How can a nanobody grip a largely helical surface where greasy leucine, methionine and phenylalanine side chains lie among charged arginines and acids? It must cover the nonpolar patches without leaving buried charges unpaired. That is the problem at this site on a DUF1810 domain-containing protein from Rhodobacterales.

Target: MSKLERFLEAQERDYRHAMQEILAGRKQTHWIWYIFPQLRGNGHSENSIYYGIENLEEARDYLHNPVLELRLLAAMDAMMFHRDRPAAEILGSVDAAKLRSCATLFHLARPEEQMFRTVLKAFFRGAPCPLTVKAVDQFS

Starting nanobody: QVQLQESGGGLVQPGGSLRLSCAASGSTDNIISMGWYRQPPGKQREWVATITSEGLLLYADSVKGRFAISRDNAKNTVYLQMNDLKPEDTAVYYCNALQLGGRSWGQGTQVTVSS

The predicted pose of the binder on its target:
């Protein structure tokens, strides 16, 4: 199984429902790990390990997959509709932190893509996830 | 950047139907999604329906089963078929499109549902 296939399989089941909840402004079910993936090591649950992005190269590969790229950008944009509310009001505080980590990782993977920085500015005062920046800087 | 032009709004009685159109022109490549939002009188703008470039169709709970979003890729036009209209569907309906580079909005079309 390719590394990225785990995301496509999970999204085949849950992407519609995840987008529905984001657009409605209230997360009610569990999908954060494969809709807004974060760098491996930021969480310790089975899902955080399995769906963790291994490194910056995998984040770049994620964005080179046309289905995963469009789904991530659409999900980030759906969050932006709610930019006048705290992300924690929509996702809960734990999952808002995962959004920040995700936006940080993919901003580092593709700096020319404005959506990720825009999400950081709207919900997190432009402040990236420190753990993600530190981990990526160690690999240079 | 796209330019978005809505049409099809109007007055209709409860239980009636309308079909809204949103024609996209200009730089229409790389559209990620298109959708409909509405602003009822005195309320915040709220999400109604979205169609993604993959063809995924998403609906707010308040319109599910009554509204249908569709797309004609040859015309770069998105439609909202609205059936079984209720007074609470009265709003200005806005089309939008997400592209690389940002989201664009139309100017809106009024839908009024009254006896």
């Amino acid at each position: 199984m390719s590394k990225l296939e785990r995301f496509l399989e999970a999204q085949e089941r849950d992407y519609r429902h995840a987008m529905q909840e984001i657009l409605a402004g209230r997360k009610q079910t569990h999908w954060i790990w494969y809709i807004f993936p974060q760098l491996r090591g930021n969480g310790h649950s089975e899902n955080s390990i399995y769906y963790g992005i291994e490194n910056l190269e995998e984040a770049r590969d994620y964005l080179h997959n046309p289905v995963l790229e469009l789904r991530l950008l659409a999900a980030m944009d759906a969050m932006m509709f709610h930019r006048d509310r705290p992300a924690a009001e929509i996702l809960g505080s734990v999952d808002a932190a995962k959004l920040r980590s995700c936006a940080t990782l993919f901003h580092l993977a593709r700096p020319e893509e404005q959506m990720f920085r825009t999400v950081l500015k709207a919900f997190f005062r432009g402040a990236p996830c420190p753990l993600t920046v530190k981990a990526v800087d160690q690999f240079s | 950047q796209v330019q978005l032009q809505e049409s099809g709004g109007g007055l209709v009685q409860p239980g009636g139907s309308l079909r809204l159109s949103c024609a996209a022109s200009g730089s229409t490549d790389n559209i990620i999604s298109m959708g409909w939002y509405r602003q009822p009188p005195g309320k915040q703008r709220e999400w109604v329906a979205t169609i993604t470039s993959e063809g995924l169709l998403l609906y707010a709970d308040s319109v599910k089963g009554r509204f249908a979003i569709s797309r004609d890729n040859a015309k770069n036009t998105v439609y909202l078929q609205m059936n079984d209209l209720k007074p609470e569907d009265t709003a200005v309906y806005y089309c939008n499109a997400l592209q690389l580079g940002g989201r664009s909005w139309g100017q809106g079309t009024q839908v009024t549902v009254s006896s």

All structures and effects here come from computation, not from experiment. Numbering runs sequentially along each chain rather than following an antibody scheme. Every edit is to the binder, and each mutant is compared with the parent, the best design up to that point.

## Mutant 1

What happens with I32->S in CDR1?

Result: The edit is predicted to impair binding severely. I32 rests against the target's L70, L73 and A74, and with serine the binder has no reliable placement. A small polar side chain probably cannot cover this nonpolar patch. I32 stays.

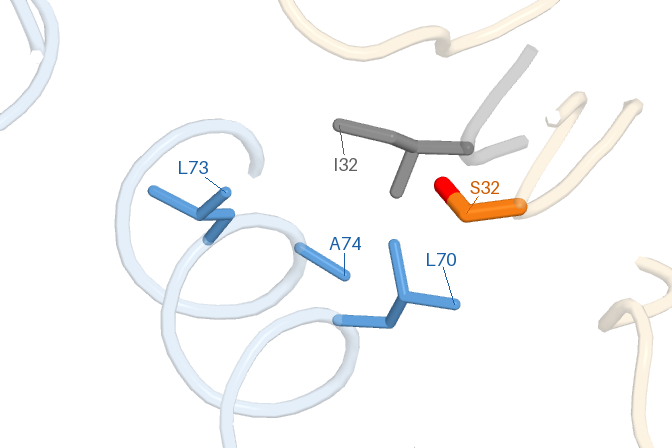
I32->S beside target L70, L73 and A74, with the old side chain gray, the new one orange and target residues blue. In every panel, a dashed line is a polar contact in that particular model; some don't hold up in repeat predictions, and the text doesn't count them.

## Mutant 2

How do L98->M and R103->I fare together in CDR3?

Result: The pair comes out far behind in the prediction. In the parent, L98 leans on target D77 and R103 forms a salt bridge with it; the mutant cannot be docked with confidence. Losing the charge pair may matter, but the two edits are not separated here. Neither is kept.

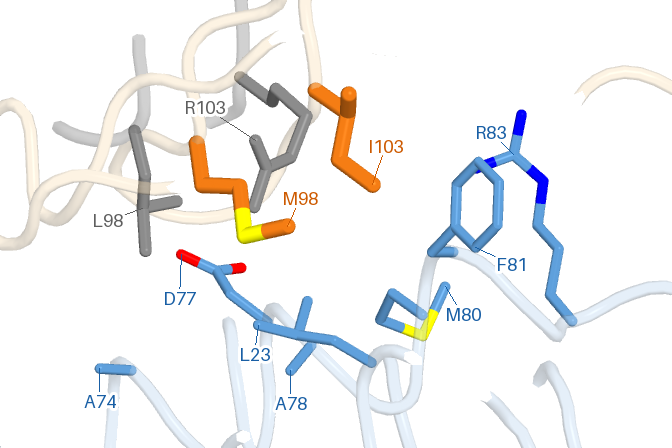
L98->M and R103->I near target D77, M80, F81 and R83.

## Mutant 3

What if L98->M is combined with L100->R, also in CDR3?

Result: The modelled interface improves greatly. M98 meets target D77, as leucine did. L100 only grazed target L73 and E113, whereas R100 forms salt bridges with E69 and E113, despite the target's positive R110 nearby. Binder E54 also gains contact with target L70. Pairing with two acids plausibly helps, though neither edit is tested alone. This mutant becomes the parent.

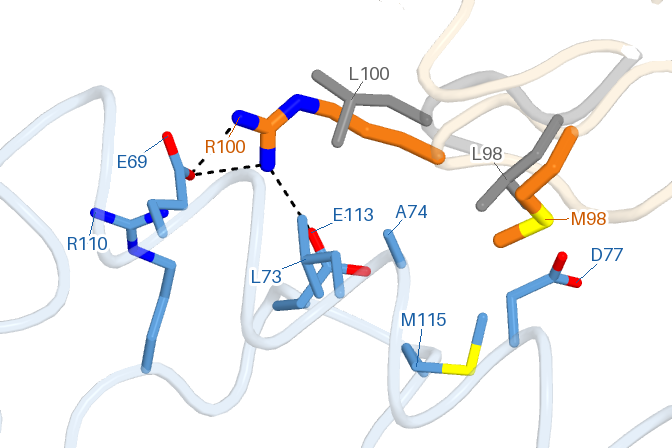
L98->M and L100->R among target E69, D77, R110 and E113.

## Mutant 4

Does D29->S in CDR1 make a difference?

Result: The predicted effect is neutral. Neither side chain keeps lasting contact with the target, so removing the charge probably costs and gains little. The parent stands.

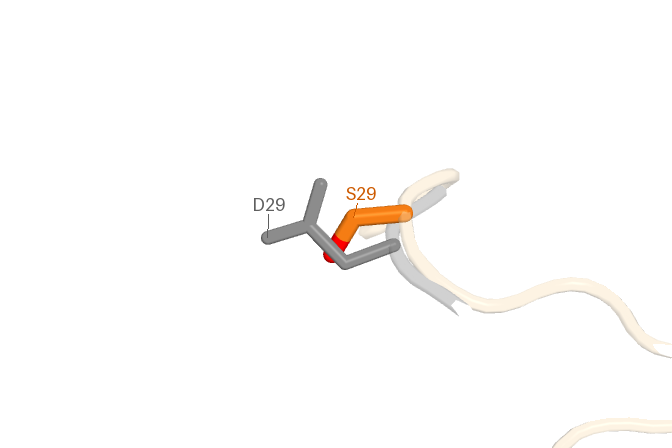
D29->S, with no target residue near enough to draw.

## Mutant 5

What comes of S53->A with L58->F in CDR2?

Result: The mutant finishes about level in the prediction. S53 lies against target L70, which alanine only brushes. F58 keeps leucine's contacts with target R16, M19 and L23 and adds Q20, but binder L57 loses its backbone hydrogen bond to R16. Neither edit is adopted.

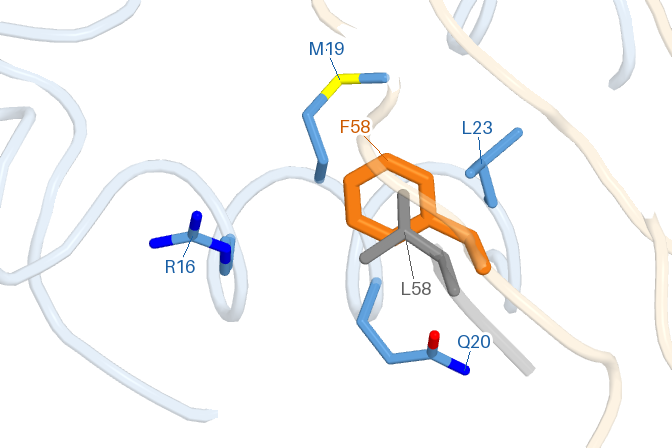
L58->F beside target R16, M19, Q20 and L23.

## Mutant 6

And L58->F alone?

Result: Predicted binding is essentially unchanged. The ring again reaches target Q20, and the bond from binder L57 to target R16 again disappears, so gain and loss may cancel. The comparison suggests that S53->A matters little too. L58 stays.

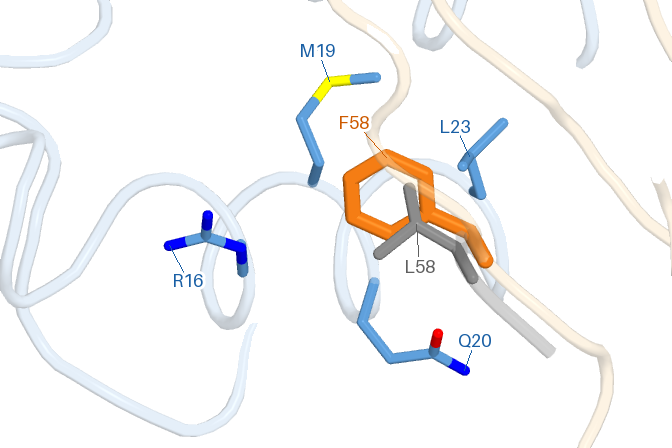
L58->F as a single edit, facing target R16, M19, Q20 and L23.

## Mutant 7

What does L56->V do in CDR2?

Result: The modelled interface deteriorates sharply. L56 spans target Y15 and R16, while valine touches only R16. Valine is nonpolar too, but apparently too short to reach the tyrosine ring. L56 is retained.

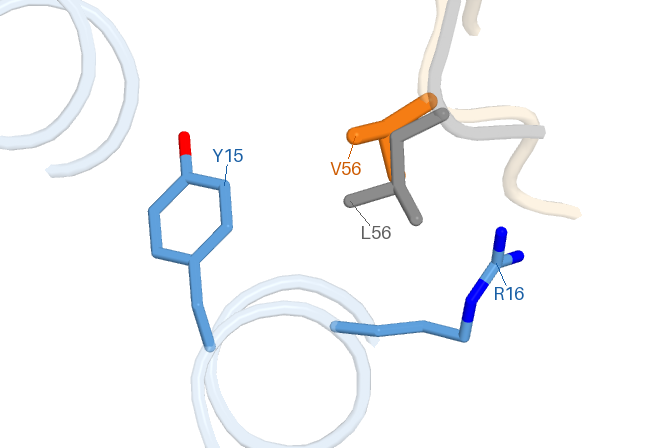
L56->V next to target Y15 and R16.

## Mutant 8

How does S33->L in CDR1 turn out?

Result: It is predicted to improve binding. Serine hardly reaches target D77, whereas leucine settles against A74, and binder M98 gains contact with target L73. The larger side chain likely extends the nonpolar cover provided by the neighbouring I32. The edit is carried forward.

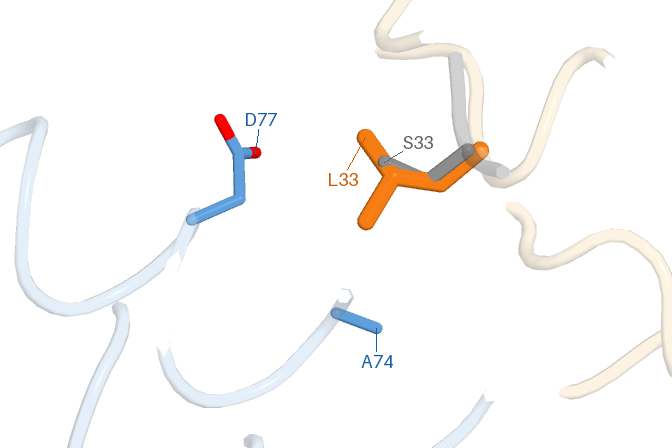
S33->L near target A74 and D77.

## Mutant 9

What does L58->F do now that the parent carries L33?

Result: The prediction shows no real change. Here L58 contacts target M19 and L23, and phenylalanine adds R16 and Q20. Binder L57 once more gives up its backbone bond to R16, possibly offsetting the wider contact. The parent is unchanged.

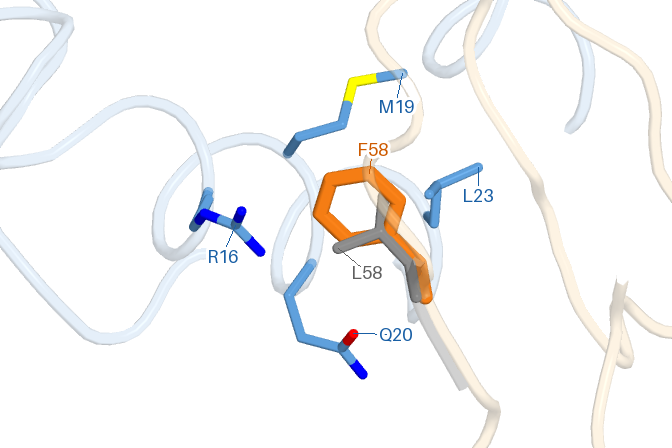
L58->F with target R16, M19, Q20 and L23.

## Mutant 10

What is the effect of Q99->A in CDR3?

Result: The modelled interface holds about even. Neither residue engages the target consistently. Binder M98 loses touch with target L73, and R100 loses its salt bridge to target E113; the contacts do not explain why this costs so little. Q99 stays.

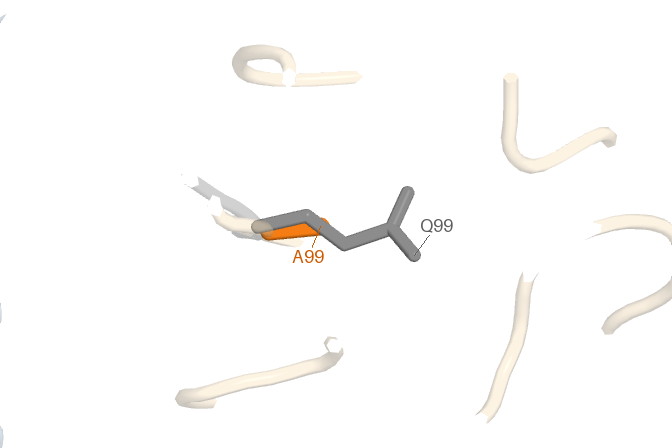
Q99->A, with no target residue within drawing range.

## Mutant 11

How do L56->Q and L58->A act together in CDR2?

Result: The predicted effect is negative. Q56 trades leucine's packing against target Y15 and R16 for a hydrogen bond to the R16 backbone and contact with L23. A58 keeps target L23 but loses M19.

The binder also repositions: its W47 and T50 take over from Y37 at target F81, and its L33 reaches D77, while I32 leaves target L73 and W47 leaves Q20. Reduced nonpolar cover is a likely cause, and the loss of Y15 echoes L56->V, but neither edit can be singled out. Both are dropped.

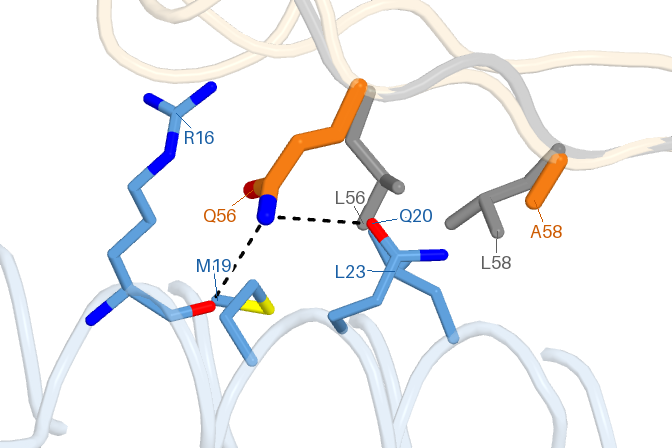
L56->Q and L58->A near target R16, M19, Q20 and L23, with the old binder laid onto the new pose.

## Mutant 12

Where does L58->V leave the design?

Result: It comes out neither ahead nor behind in the prediction. Valine keeps target M19 and exchanges L23 for Q20, while binder Y59 loses its backbone hydrogen bond to Q20. Position 58 seems to accept several nonpolar shapes. The parent remains.

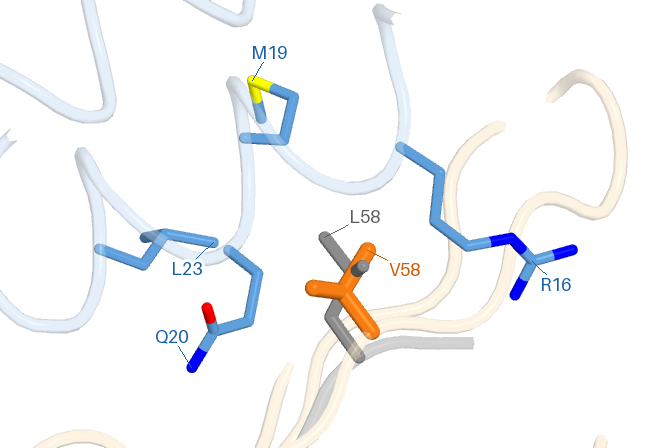
L58->V beside target R16, M19, Q20 and L23.

## Mutant 13

What follows from Y59->R in CDR2?

Result: Predicted binding stays much the same. Both residues hydrogen-bond to target Q20 through their backbone, which probably explains why the side chain matters little. The edit is not kept.

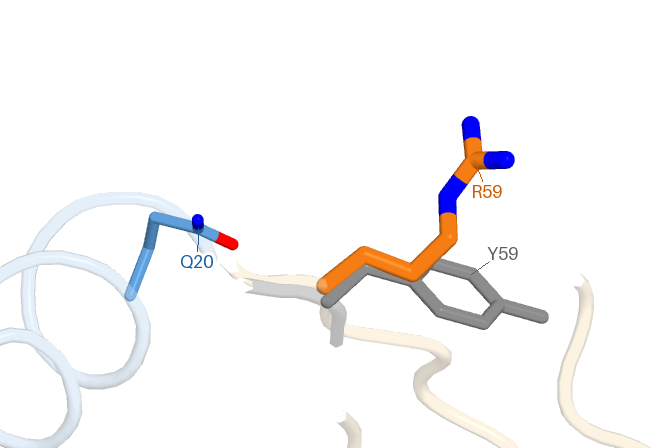
Y59->R next to target Q20.

## Mutant 14

What about T50->Y in CDR2?

Result: The predicted effect is strongly negative. Both side chains contact target L23. Binder L58 gains target Q20, but W47 loses Q20 and A24, and I32 loses A74. The bulky ring may wedge the surfaces apart. T50 stays.

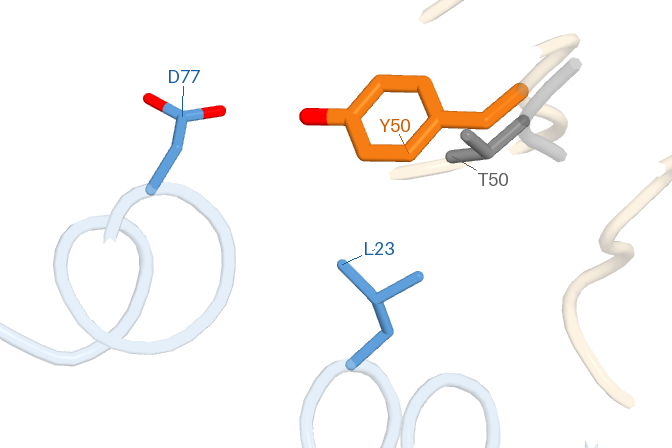
T50->Y with target L23 and D77.

## Mutant 15

How does R103->I in CDR3 fare on this parent?

Result: The mutant comes out ahead in the prediction. R103 contacts target F81 and forms a salt bridge with D77; isoleucine gives up D77 and lies against F81 and R83. It suits the aromatic ring and removes a positive charge from near R83, which may explain the gain.

Elsewhere, binder L33 moves from target A74 to D77 and A78, and L58 gains Q20, while M98 loses target L73 and R100 loses its bridge to E69. The same edit is part of mutant 2, which lacks R100 and L33, so these may be what makes the D77 salt bridge dispensable. The edit is kept.

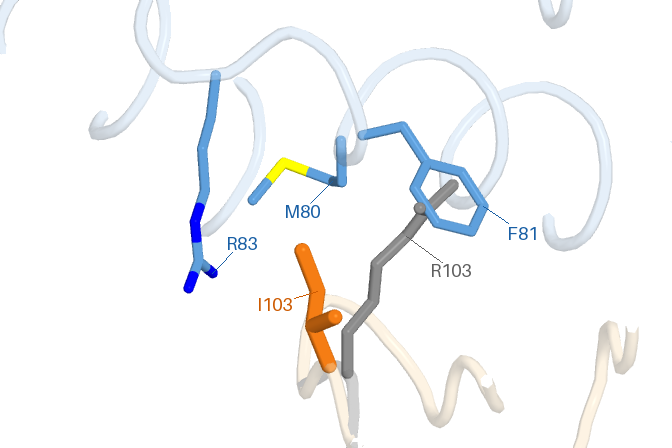
R103->I near target M80, F81 and R83, with the old binder laid onto the new pose.

## The resulting design

Mutant 15 is the best overall, carrying S33->L, L98->M, L100->R and R103->I. It comes out far ahead of the start in the prediction, with a confidently modelled interface.

Final nanobody: QVQLQESGGGLVQPGGSLRLSCAASGSTDNIILMGWYRQPPGKQREWVATITSEGLLLYADSVKGRFAISRDNAKNTVYLQMNDLKPEDTAVYYCNAMQRGGISWGQGTQVTVSS

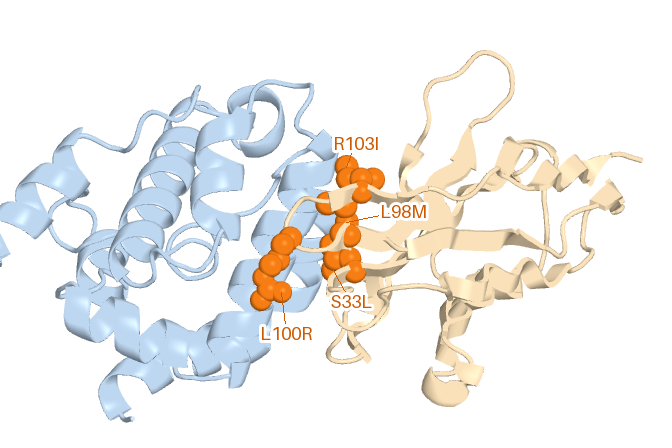
The whole final complex, with the target pale blue, the binder pale orange and side chains that differ from the start as orange spheres.

## What does this target want from a binder?

The predictions favor broad nonpolar cover with well-placed charge. Binder I32 and L33 supply sizeable aliphatic side chains for the target helix from L73 to A78, and position 56 does best with leucine, which reaches target Y15. Position 50 prefers compact threonine to tyrosine, while 58 accepts leucine, phenylalanine or valine against target M19.

In CDR3, the favored combination is R100 paired with target E113, plus M98 and I103 against target F81. Binder Y37, N96 and W105 also surround that ring, W47 covers target L23, and E54 pairs with target R71, although no edit tests these residues. The substitutions tried at binder positions 29, 53, 59 and 99 matter little.

The predictions argue against a small polar residue at 32, a shortened side chain at 56, a bulky ring at 50, and removing R103 before R100 and L33 are in place.